Mutations in a nanobody designed against ribosome hibernation promoting factor

The target is ribosome hibernation promoting factor from Planctomycetota.

Target sequence: MQVTVKGRHIGVNEELKRYCTEKASRLPRLYDRIRSVEVILDGREGLHTAEMLVHSDGSQPFVASEEHADAFAAVDLLMDKIEQQLRRHKERHRNRKHPPMDSGSGTAP

Starting nanobody, numbered sequentially along the chain: EVQLVESGGGLVQPGGSLTLSCAASGSDITTYNMAWYRQAPGKKRELVAGIASDGIPYYMDSVKGRFTISRDNAKNSVYLQMNSLRAEDTAVYYCAARRSGTLPDMYWGQGTLVTVSS

All structures and effects described here are predictions of a structural model, plausible but untested by experiment.

Step 1 makes P104→E in CDR3 of the binder, a mutation expected to weaken binding greatly. The proline rests against target L77, whereas the glutamate variant cannot be placed on the target with any confidence. A charged side chain is probably a poor neighbour for leucine, and removing the proline ring may also loosen the loop. The starting design is kept.

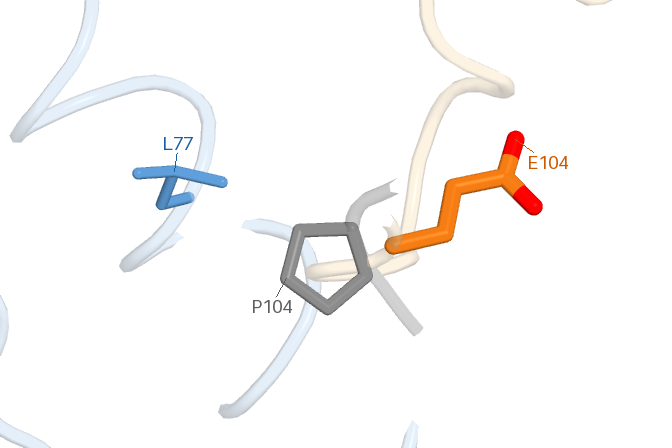
P104→E near target L77, with the variant laid onto the earlier pose, the old side chain in gray, the new one in orange and target residues in blue. Dashes in these pictures mark polar contacts in a single prediction; the text counts only contacts that most of the models share.

Step 2 builds the CDR3 variant L103→T from the starting design, and it is predicted to be the stronger binder. The leucine has no steady contact with the target, and the threonine only grazes target L77. Elsewhere, binder A52 now packs against target Y19, while binder P104 loses its close packing with L77. Since the threonine itself touches so little, the benefit may come from a small adjustment in how the binder sits. L103→T is carried forward.

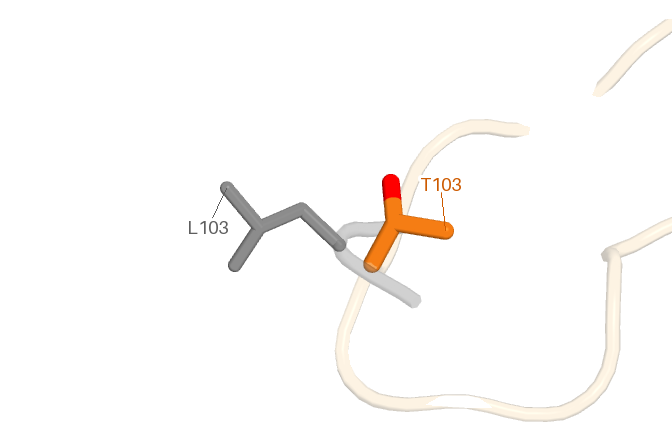
L103→T, with the old binder laid onto the new pose and no target residue near enough to be drawn.

In step 3, the CDR3 change R98→E seems to hurt predicted binding badly. The arginine forms a salt bridge with target D76 and lies against target L77; with glutamate, no reliable bound arrangement emerges. Reversing the charge would put one carboxylate beside another, so the likely cause is an attraction turned into a repulsion. R98 is retained.

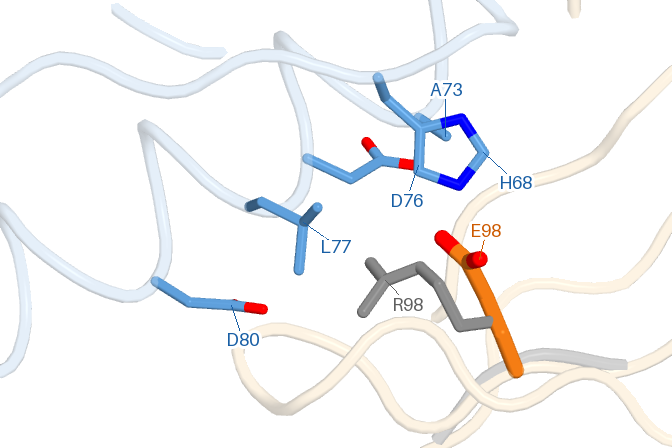
R98→E laid onto the earlier pose, with target H68, A73, D76, L77 and D80.

When introduced in step 4, R98→V severely impairs modelled binding and leaves the binder's position uncertain. Valine is uncharged and too short to reproduce the reach of arginine toward target D76 and L77. Because a neutral residue also fails, avoiding repulsion appears insufficient, and the site probably needs the arginine's positive charge, its length or both.

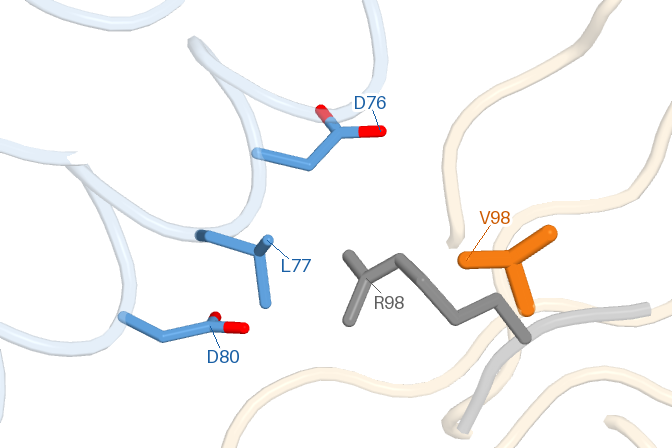
R98→V laid onto the earlier pose, with target D76, L77 and D80.

With P104→S introduced in step 5, the computed affinity falls sharply. In the best design so far, this proline only brushes target H68 and L77, yet the serine variant has no well-defined pose. Such light contacts hardly explain the loss. Proline restricts the backbone far more than serine does, so its main role may be to hold CDR3 in shape.

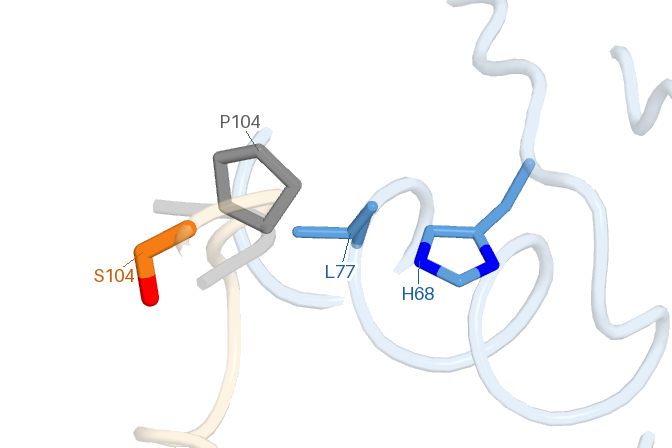
P104→S laid onto the earlier pose, with target H68 and L77.

Carrying the CDR2 mutation Y58→F, the modelled complex of step 6 appears much less stable than that of the best design so far. The tyrosine packs against target E15, Y19 and F72, and the phenylalanine variant yields no dependable placement. The two side chains differ only by a hydroxyl group. That group may suit the partly polar surroundings near E15, although no specific hydrogen bond is identified for it.

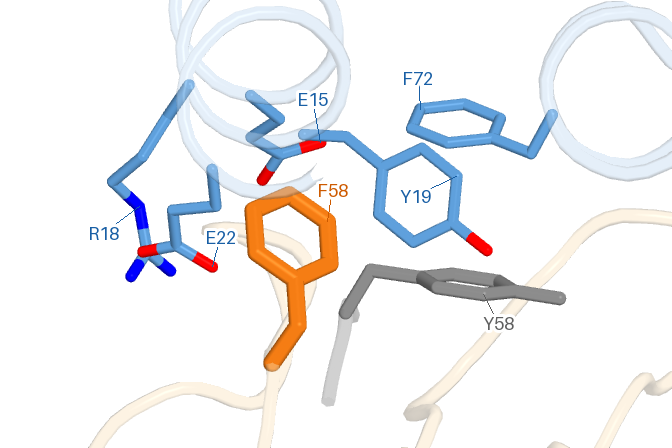
Y58→F among target E15, R18, Y19, E22 and F72.

Step 7 makes P57→L, also in CDR2, which is expected to weaken binding greatly. The proline makes only glancing contact with target E15 and Y19, and the leucine variant is not docked with confidence. These contacts do not account for so large an effect. The proline may instead set the backbone geometry that presents its neighbours, binder I56 and Y58, to the target.

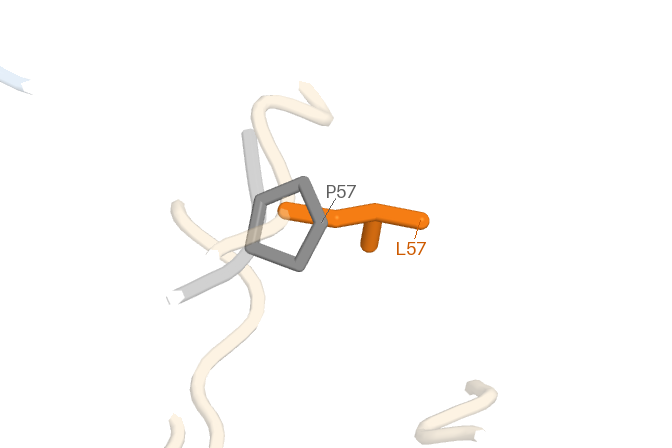
P57→L, with no target residue near enough to be drawn.

Step 8 builds the P104→N variant from the best design so far, and it is predicted to be by far the weaker binder. The proline's light contacts with target H68 and L77 give way to an unresolved binding mode. Like glutamate and serine, asparagine is polar and lacks the ring, which fits a need for rigidity, a nonpolar surface or both at this point in CDR3.

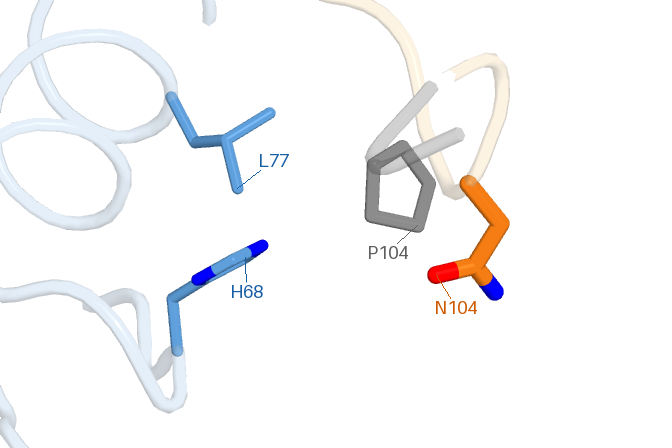
P104→N laid onto the earlier pose, beside target H68 and L77.

In step 9, the CDR2 change Y59→W seems to hurt predicted binding considerably. Both residues form a hydrogen bond to target E15 through the backbone, so the direct contact is unchanged. However, binder A52 no longer packs against target Y19. The bulkier indole may disturb the seating of CDR2, which would show how a side chain can matter even where the contact is made by the main chain.

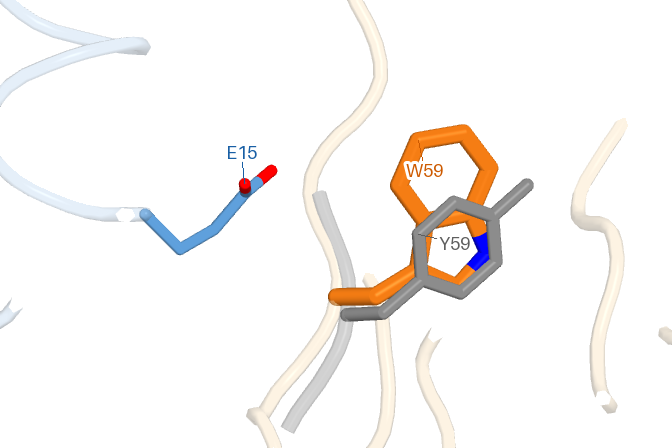
Y59→W beside target E15.

When introduced in step 10, P104→T impairs modelled binding, though less severely than the earlier replacements of this proline. The threonine packs against target L77, where the proline only skims L77 and H68. Its methyl group and branched shape may supply some of the nonpolar surface and backbone restraint of proline. The closer contact evidently does not make up the whole difference, and P104 stays.

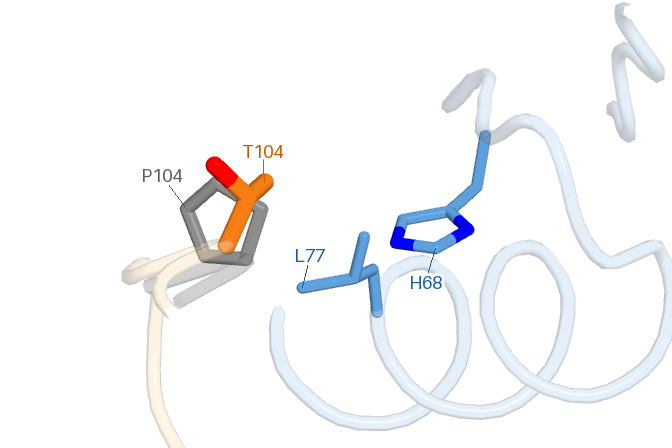
P104→T beside target H68 and L77.

With I56→V introduced into CDR2 in step 11, the computed affinity falls steeply. The isoleucine lies along a helical stretch of the target, touching Y19, E22, K23 and R26. Valine, shorter by one carbon, keeps the contacts with Y19, E22 and K23 but no longer reaches R26. The size of the penalty suggests that this site must be filled completely, and that hydrophobic character alone is not enough.

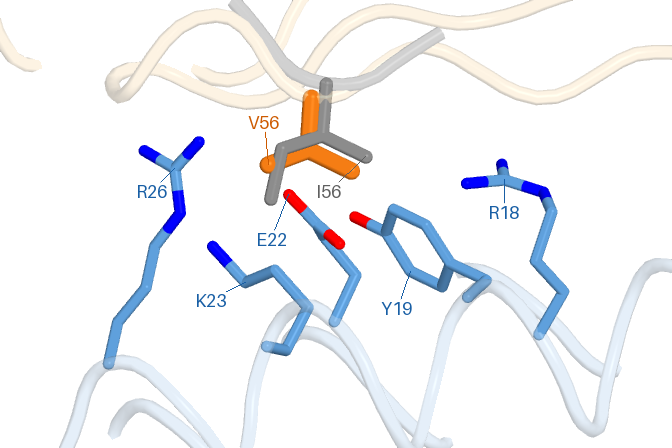
I56→V among target R18, Y19, E22, K23 and R26.

Carrying I56→D, the modelled complex of step 12 appears far less stable than that of the best design so far. The packing against target Y19, E22, K23 and R26 is replaced by no trustworthy pose. An acid might seem suited to K23 and R26, but these already pair with binder D54 and probably offer position 56 their aliphatic stems. Aspartate would cover that surface poorly and bring a like charge close to target E22.

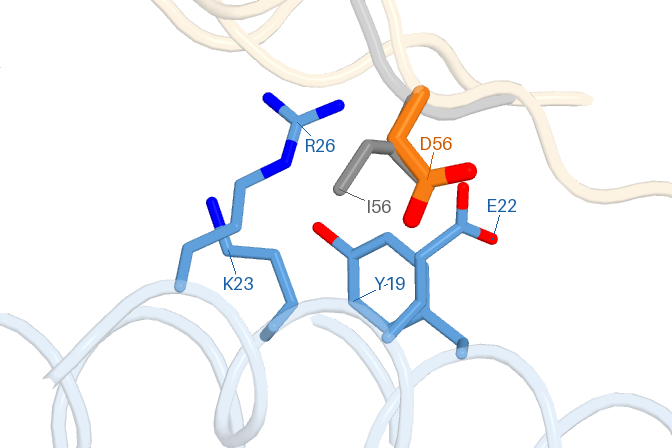
I56→D laid onto the earlier pose, with target Y19, E22, K23 and R26.

Step 13 makes Y58→H, which is expected to weaken binding markedly. Histidine still touches target E15, Y19 and F72, as tyrosine does, but the packing of binder A52 against Y19 is lost. The smaller, more polar ring may fill the site less well and shift CDR2. Together with the phenylalanine result, this suggests that both the ring size and the hydroxyl of tyrosine contribute.

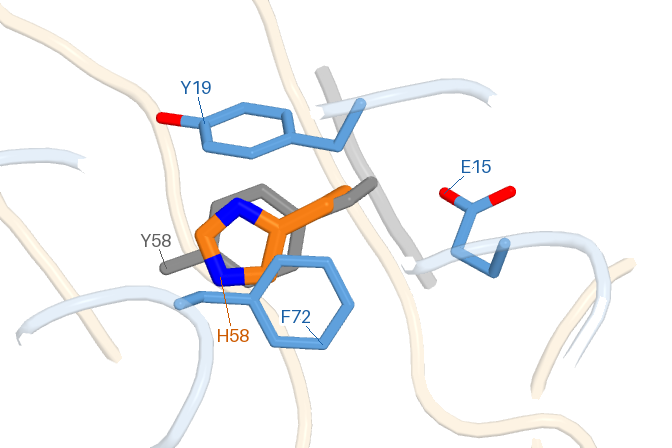
Y58→H among target E15, Y19 and F72.

Step 14 builds the CDR3 variant S100→K from the best design so far, and it is predicted to be the stronger binder. The serine forms a hydrogen bond with target D80, whereas the lysine forms salt bridges with both D80 and E83. These acids lie about one helical turn apart, and a long, flexible, positively charged side chain appears well suited to engaging them together. S100→K is carried forward alongside L103→T.

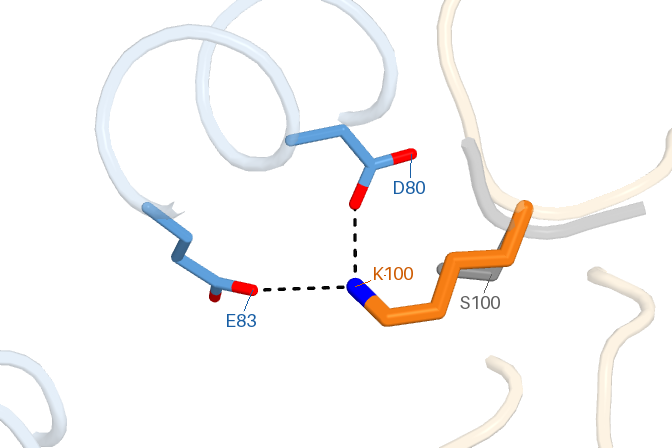
S100→K beside target D80 and E83.

In step 15, the CDR3 change T102→Q seems to do little or nothing to predicted binding. The threonine is in marginal contact with target L77 and Q84, while the glutamine packs against target K81 and forms a hydrogen bond with Q84. The new contacts bring no evident gain, perhaps because ordering and desolvating a longer polar side chain costs about as much as they return. T102 is kept.

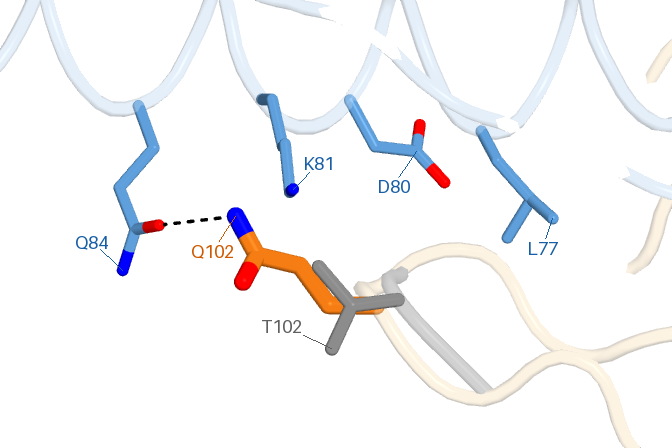
T102→Q among target L77, D80, K81 and Q84.

When introduced in step 16, I56→N severely impairs modelled binding. The isoleucine sits against target Y19, E22, K23 and R26, but the asparagine variant finds no convincing position on the target. Asparagine resembles aspartate in shape and carries no charge, so repulsion alone cannot explain the losses here. All three replacements point toward a need for enough nonpolar bulk.

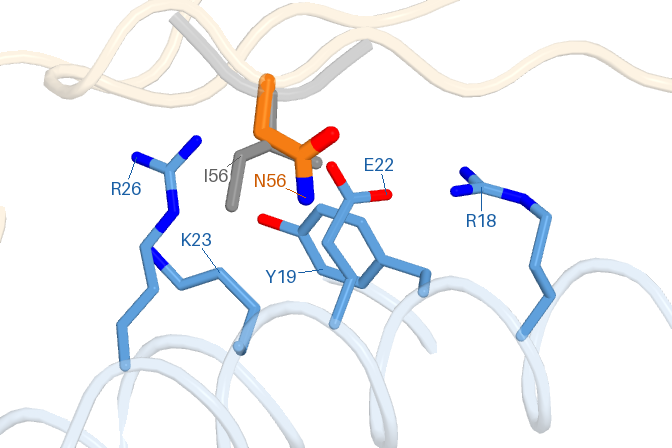
I56→N laid onto the earlier pose, with target R18, Y19, E22, K23 and R26.

The best design of the series carries L103→T/S100→K. It ranks far above the starting design in predicted binding, and its interface is modelled with moderate confidence.

Final sequence: EVQLVESGGGLVQPGGSLTLSCAASGSDITTYNMAWYRQAPGKKRELVAGIASDGIPYYMDSVKGRFTISRDNAKNSVYLQMNSLRAEDTAVYYCAARRKGTTPDMYWGQGTLVTVSS

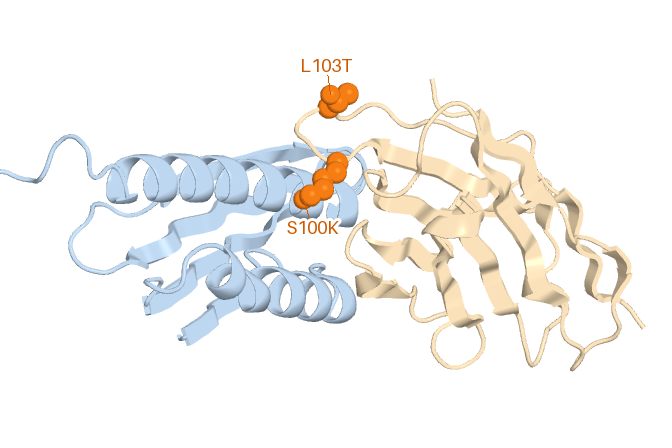
The whole final complex, with the target in pale blue, the binder in pale orange and the side chains changed by L103→T/S100→K as orange spheres.

The predictions favor a binder that meets two helical surfaces of this target with different chemistry. Along target E15 to R26, they favor a close fit by CDR2: a full-sized hydrophobic isoleucine at binder position 56, proline at 57, and tyrosine at 58 and 59. Around this core, binder D54 pairs with target K23 and R26, binder K64 pairs with target E15, and framework residues L47 and M60 rest against target F72, although none of those positions is varied here.

Along the acidic face formed by target D76, D80 and E83, the predictions favor long, positively charged side chains in CDR3, namely arginine at 98 and lysine at 100. They prefer threonine to leucine at binder position 103 and proline to every alternative tried at 104, while 102 accepts threonine or glutamine. They disfavor an acidic or short neutral residue at 98, a smaller or polar residue at 56, and replacement of either proline. Even the conservative aromatic exchanges tried at 58 and 59 are predicted to be costly.